# Nanobody mutations on a helical surface of UPF0122 protein E7458_00740

The nanobody covered a mostly helical surface of UPF0122 protein E7458_00740 from Eubacteriales, where nonpolar patches lay among polar and charged side chains. All structures and binding outcomes were computed, and none was tested experimentally.

Target sequence: MAKDLVKMSLLYDLYGGMLTEKQRELFTLYYEEDYSLAEIAQNEGITRQGVRDTIVRAEEALQACEDRLHLSDRLSEIRAAAQKIAVAAYEAGEINRRSYFDTRIDQYVKDIIEAARVME

Starting nanobody: QVQLVETGGGLVQPGGSLRLSCAASGFRFFKYSMGWARQVPGKGLEWVSYISSQGVTFYQDSVKGRFTISRDNAKSTVYLQMNSLKPEDTAVYYCATGRGFLFFGDEADSWGQGTQVTVSS

Predicted structure:
Amino acid sequence: MAKDLVKMSLLYDLYGGMLTEKQRELFTLYYEEDYSLAEIAQNEGITRQGVRDTIVRAEEALQACEDRLHLSDRLSEIRAAAQKIAVAAYEAGEINRRSYFDTRIDQYVKDIIEAARVME
Amino acid sequence: QVQLVETGGGLVQPGGSLRLSCAASGFRFFKYSMGWARQVPGKGLEWVSYISSQGVTFYQDSVKGRFTISRDNAKSTVYLQMNSLKPEDTAVYYCATGRGFLFFGDEADSWGQGTQVTVSS
Repeated sequence: MAKDLVKMSLLYDLYGGMLTEKQRELFTLYYEEDYSLAEIAQNEGITRQGVRDTIVRAEEALQACEDRLHLSDRLSEIRAAAQKIAVAAYEAGEINRRSYFDTRIDQYVKDIIEAARVME
Repeated sequence: QVQLVETGGGLVQPGGSLRLSCAASGFRFFKYSMGWARQVPGKGLEWVSYISSQGVTFYQDSVKGRFTISRDNAKSTVYLQMNSLKPEDTAVYYCATGRGFLFFGDEADSWGQGTQVTVSS
């Protein structure tokens, strides 16, 4: 199966604390540092299959967390909504600068965009 | 270690099209907002378009309907499709990244070296 870097990295950000120390170590070498299974096996002094089994168990544990909690999916939805809100606020600010030049509106736009960035 | 490399610039006649690419490395591309800015001769740097980590896009009014920003997270690449080019689009185009969506000049984390786009008869 092809390596899904984006999916696994997102799940790891949310659920990596649920992994064992060894699972985190090998997972990050593979997904964040982009080492091959052979390179990891050589560096860790274990078999290539042992590395693969550890990473597969880590992937399964992360997926099991997401299957029960759905935090990654929900967070993606919230982030997209916040970003659309920020765009709408920015557009309102541009209209204000061209037509009304009310500094209170400029401040509200700024506050809305900053609030949306918290959800990122 | 962060690198942004733009390609795809060149000379084109008014009404023509170009597609810019920006290959990113050295960071977790999929978590970051990306943008295109341009340096128009004799003027300051101006933002052209943004794309968020979730694919939400923004365009300055002068390019809406003509330019399309997109990203491919698997290839760590952001694109700018520029159609119906005008002489006033002539500029050096820069790719940039930042952690906040709708980041501005001093909020950008990294910049590419730029690619020249010249729209001229």

Residues were numbered sequentially along each chain, without an antibody numbering scheme. In the binder's CDR1, F30 rested on target V6, S9 and L10, while R28 and K31 paired with target D13. CDR2 lay along the target helix from R79 to E91, and CDR3 reached target Y90, R117 and E120. This design was the first running best.

## Trial 1: S53->F

Next to the running best, the S53->F variant was predicted to bind worse. In CDR2, S53 had grazed target Q83, whereas the phenyl ring found no stable partner. Binder R28 also lost its salt bridge to target D13, suggesting that the added bulk disturbed CDR1.

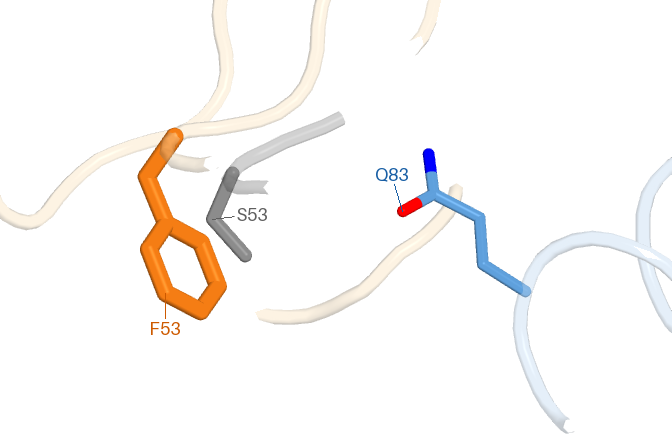
S53->F beside target Q83, with the old side chain gray, the new one orange and target residues blue. Throughout, dashed lines are the polar contacts of just the one model drawn; some don't hold up in repeat predictions, and the text doesn't count them.

## Trial 2: R28->K/S52->H/F101->Y

Carrying R28->K/S52->H/F101->Y, the binder was expected to bind less readily. Position 28 switched its salt bridge from target D13 to E32, H52 lacked serine's hydrogen bond to target Q83, and Y101 formed one to target R79. The pose shifted, and no single mutation could be blamed.

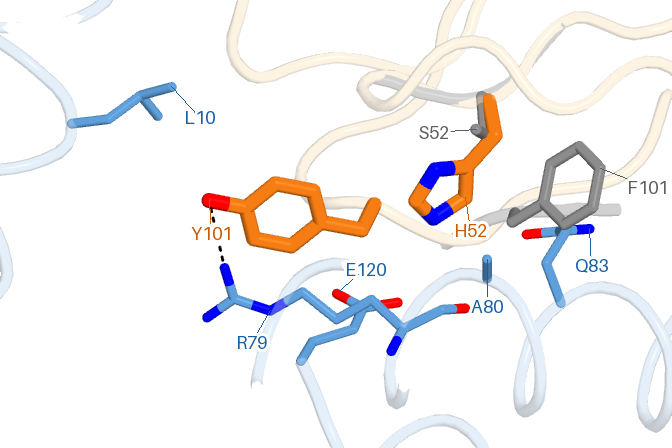
F101->Y and S52->H with target R79, Q83 and E120.

## Trial 3: F30->M/L102->E/F104->L

With F30->M/L102->E/F104->L in place, the binder fell far below the running best in predicted binding. In CDR3, L102 had covered target A86 and, together with F104, target Y90. The variant could not be placed reliably, so lost nonpolar packing was only a plausible cause.

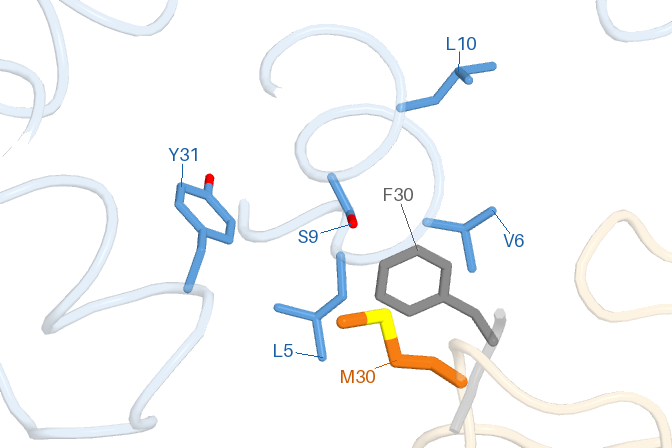
F30->M with target V6, S9 and L10.

## Trial 4: S52->Y

Compared with the running best, the S52->Y variant bound better in the model. This CDR2 position gave up a hydrogen bond to target Q83 but laid a ring across target Q83 and V87. The broader packing probably outweighed some lost CDR3 contacts, and the mutation was carried forward.

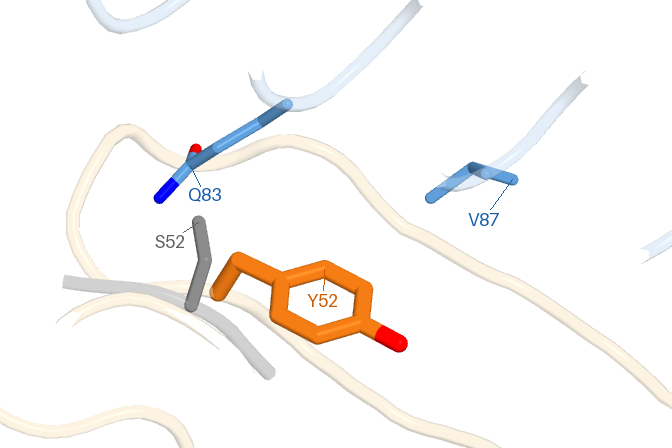
S52->Y with target Q83 and V87.

## Trial 5: Y52->L/L102->N/F104->L

After Y52->L/L102->N/F104->L, the binder was predicted to bind far less readily. The replaced side chains had together covered target Q83, A86, V87, Y90 and I113. Removing aromatic rings and making position 102 polar may have undermined that coverage, but no dependable pose emerged.

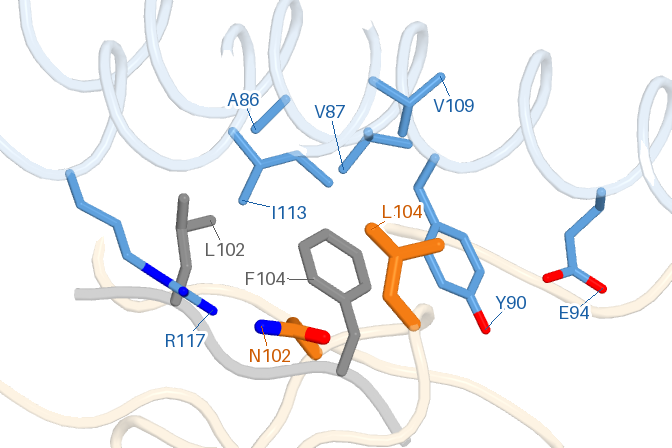
F104->L and L102->N with target A86, V87, Y90 and I113.

## Trial 6: Y52->S/Q54->E/F58->Y

With Y52->S/Q54->E/F58->Y in CDR2, the binder roughly matched the running best in predicted binding. S52 recovered its hydrogen bond to target Q83, E54 preserved the one to target S76, and Y58 retained phenylalanine's contacts with target V87, Y90 and E91. Individual effects may have offset each other, and the set was not retained.

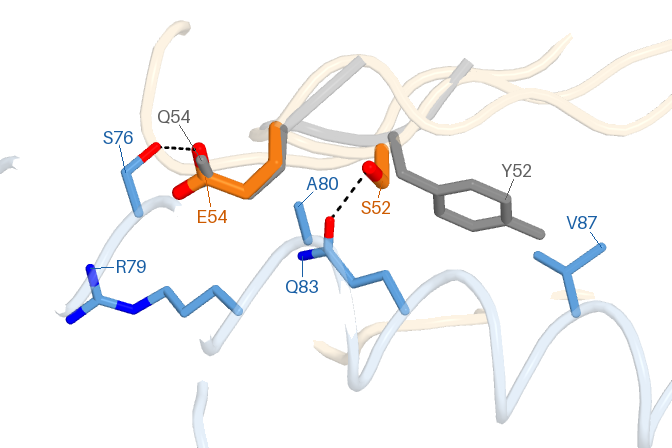
Q54->E and Y52->S with target S76, R79, A80 and Q83.

## Trial 7: F104->L

Against the running best, the F104->L variant was computed to bind far worse. The CDR3 ring had spanned target V87, Y90 and I113, whereas leucine no longer reached V87. Binder F101 also lost its backbone hydrogen bond to target E120. Hydrophobicity alone seemed insufficient without the ring's broad, flat shape.

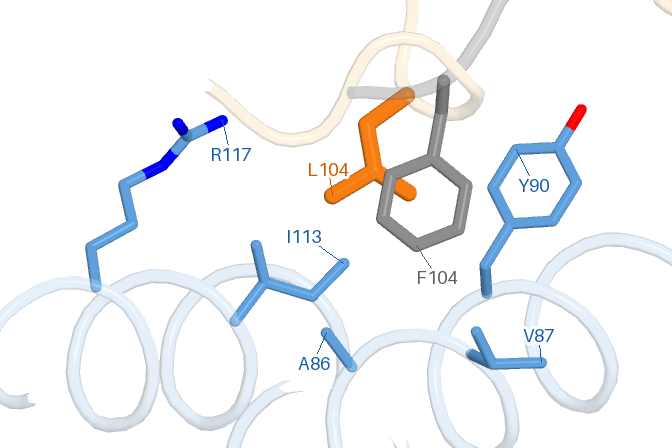
F104->L with target V87, Y90 and I113.

## Trial 8: F30->V/S53->T/L102->Y

Bearing F30->V/S53->T/L102->Y, the binder was expected to engage the target less readily. The smaller V30 reached only target V6, and Y102 had no lasting contact where leucine had met target Q83 and A86. T53 kept the hydrogen bond to target Q83, making lost packing the likelier explanation.

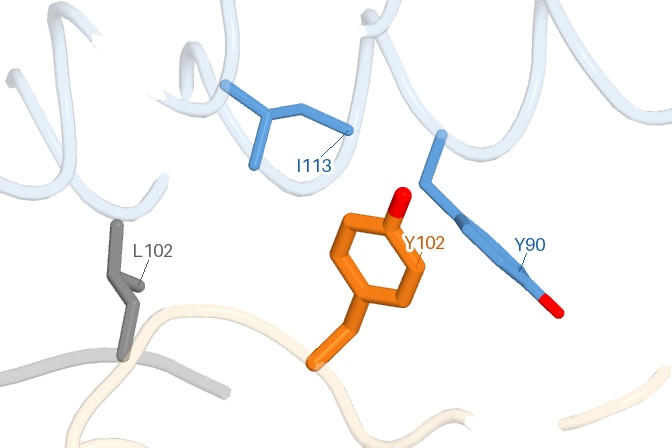
L102->Y with target Y90 and I113.

## Trial 9: F104->E

With F104->E, the binder was predicted to underperform the running best. Packing against target V87, Y90 and I113 disappeared, and the carboxylate sat near target E94. Charge repulsion probably added to the cost of uncovering this nonpolar patch.

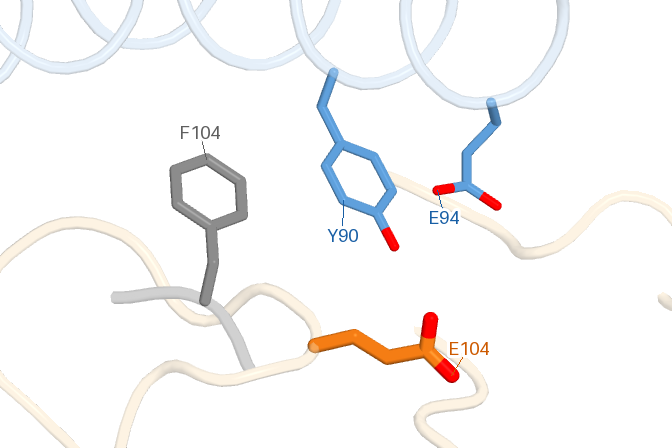
F104->E with target Y90 and E94.

## Trial 10: Y52->D

Relative to the running best, the Y52->D variant bound worse in the model. Aspartate hydrogen-bonded to target Q83 but did not replace the ring's packing there or on target V87. The pose moved, separating binder R28 from target D13. A charged group appeared to be a poor substitute here.

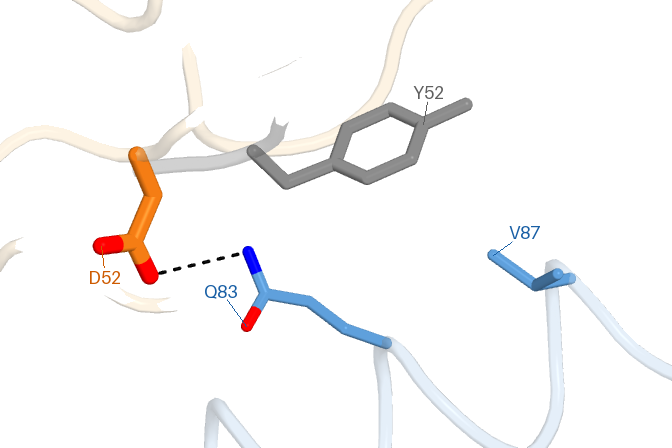
Y52->D with target Q83 and V87.

## Trial 11: V56->A

Following V56->A, the binder was predicted to bind less readily. The CDR2 valine had touched target A80, Q83 and K84, but alanine reached only Q83, and binder F58 lost contact with target V87. A methyl group was probably too small for this stretch of helix.

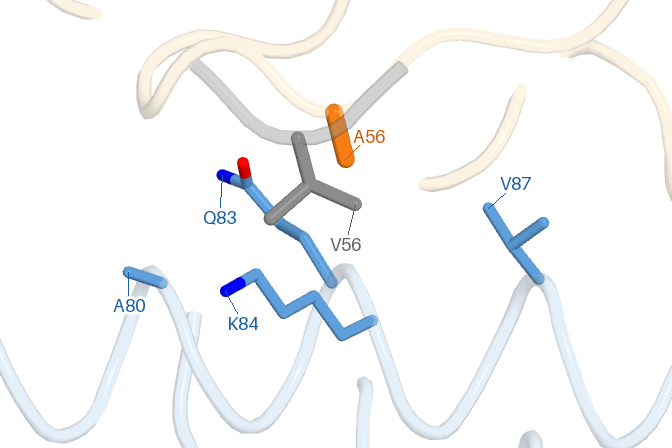
V56->A with target A80, Q83, K84 and V87.

## Trial 12: Y52->S/F101->S/F103->W

With Y52->S/F101->S/F103->W in place, the binder outperformed the running best in predicted binding. S52 again hydrogen-bonded to target Q83. S101 traded extensive ring packing for a hydrogen bond to target E120, while W103, like its predecessor, only brushed target R117.

Binder L102 regained its backbone hydrogen bond to target R117, and binder F104 added contact with target A86. CDR3 may therefore have settled more favorably, although no mutation could be credited alone. This variant became the running best.

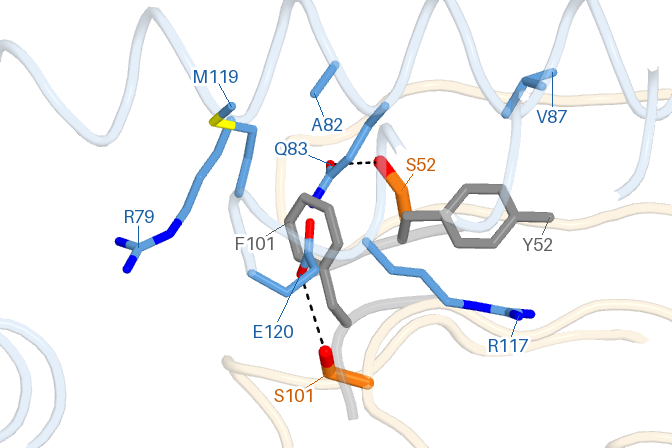
F101->S and Y52->S with target Q83, V87, R117 and E120.

## Trial 13: V56->L

Next to the new running best, the V56->L variant was computed to bind worse. Leucine kept target K84 and V87 but lost Q83, and the salt bridge from framework D61 to target R98 disappeared. Together with the alanine result, this suggested a preference for valine's size and shape.

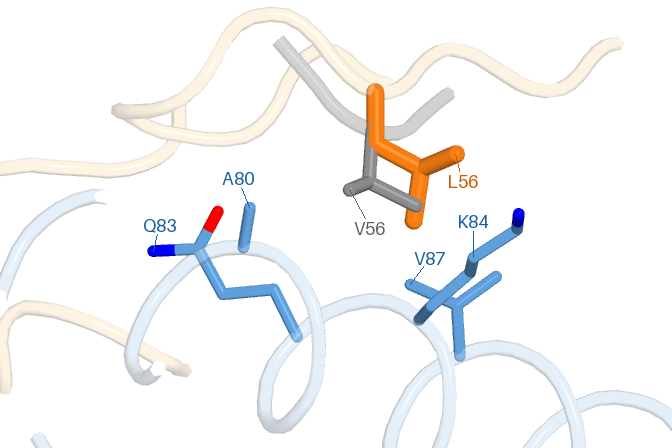
V56->L with target Q83, K84 and V87.

## Trial 14: L102->E

Carrying L102->E, the binder was expected to bind far less readily. Leucine had lain against target Q83, R117 and E120, whereas glutamate touched only R117, without a salt bridge or the former backbone hydrogen bond. Binder S101 also lost its bond to target E120. Despite its charged neighbors, the site apparently suited a nonpolar side chain.

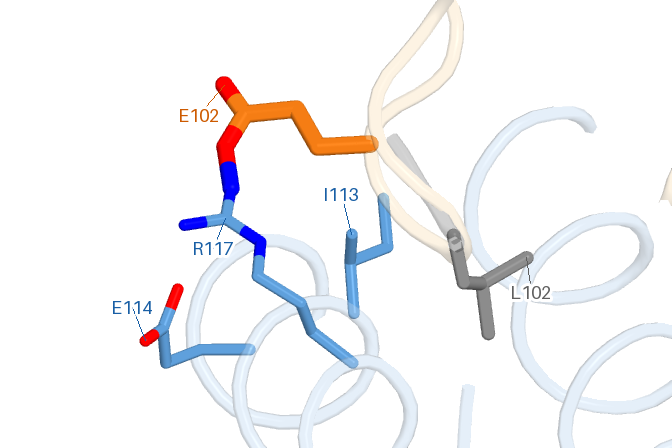
L102->E with target I113, E114 and R117.

## Trial 15: S53->R

With S53->R, the binder trailed the running best by a wide margin in predicted binding. Serine's hydrogen bond to target Q83 gave way to a salt bridge with target D13, close to the like charge of target R79. The pose shifted, costing binder R28 its own bridge to D13 and binder F30 some packing. The new arginine seemed to compete with CDR1.

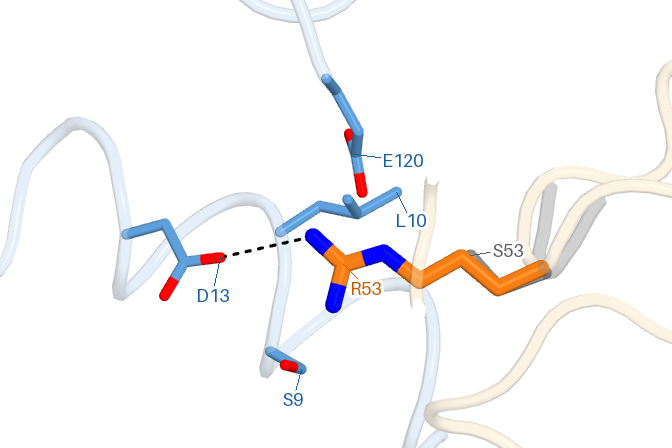
S53->R with target S9, L10, D13 and E120.

## Trial 16: F30->M

Compared with the running best, the F30->M variant was predicted to bind worse. Methionine touched target V6, S9 and L10 just as phenylalanine had, so those contacts did not explain the decline. Greater flexibility, or the new proximity of binder K31 to positively charged target R79, may have contributed.

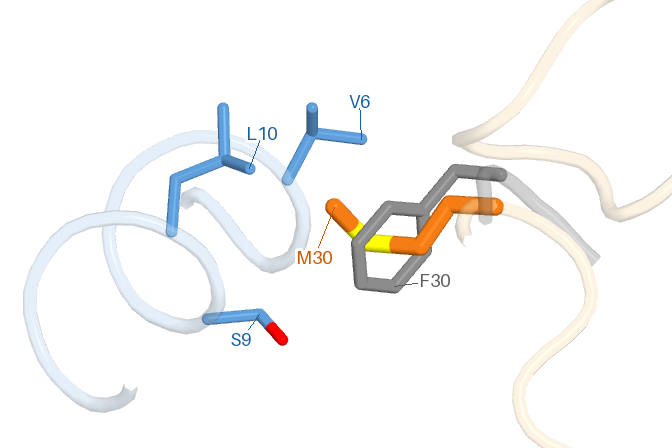
F30->M with target V6, S9 and L10.

## Trial 17: R28->S/S101->N/E107->Y

After R28->S/S101->N/E107->Y, the binder was computed to bind far less readily. R28 and E107 had formed salt bridges with target D13 and R117, respectively, and S101 had hydrogen-bonded to target E120. Removing the charges was a plausible cause, but the variant's placement was too uncertain to interpret.

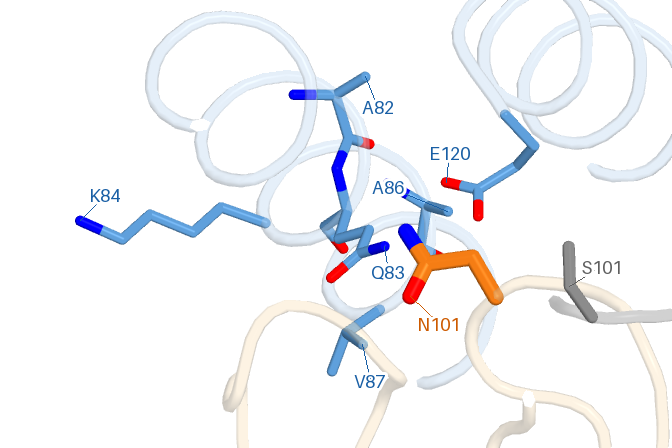
S101->N with target A82, Q83 and E120.

## Trial 18: F58->Y/F104->Y/G105->K

With F58->Y/F104->Y/G105->K, the binder was predicted to fall far short of the running best. Both phenylalanines had packed against target Y90, which G105 only skimmed, and no reliable pose remained. Because Y58 had been tolerated in trial 6, the hydroxyl at 104 or the long, charged lysine seemed the likelier cause, though neither was isolated.

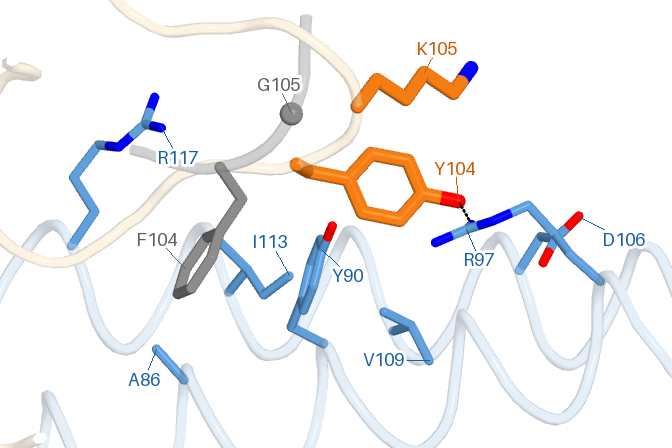
F104->Y and G105->K with target A86, Y90 and I113.

## The resulting design

The best design came from trial 12 and was predicted to bind far better than the start. Because position 52 had returned to serine, it differed only by F101->S/F103->W.

Final nanobody: QVQLVETGGGLVQPGGSLRLSCAASGFRFFKYSMGWARQVPGKGLEWVSYISSQGVTFYQDSVKGRFTISRDNAKSTVYLQMNSLKPEDTAVYYCATGRGSLWFGDEADSWGQGTQVTVSS

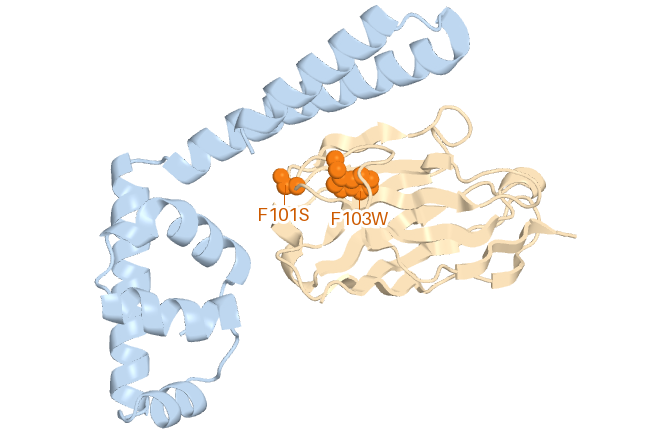
The final complex, with the target pale blue, the binder pale orange and the side chains changed by F101->S/F103->W as orange spheres.

## What the target favored in a binder

The predictions favored closely fitted nonpolar side chains: phenylalanine at binder position 104 over target A86, V87, Y90 and I113, phenylalanine at 30 over target V6, S9 and L10, leucine at 102 and valine at 56. Around target Q83, they favored a small hydrogen-bonding residue at 53 and an uncharged one at 52, where tyrosine helped with the original CDR3 and serine served alongside S101 and W103.

The favored design also paired binder R28 and K31 with target D13, binder E107 with target R117, and binder S101 with target E120, although these links were not tested individually. The predictions argued against bulk at binder position 53, acidic residues at 52, 102 or 104, shrinking or enlarging V56, and replacing the rings at 30 or 104 with aliphatic chains.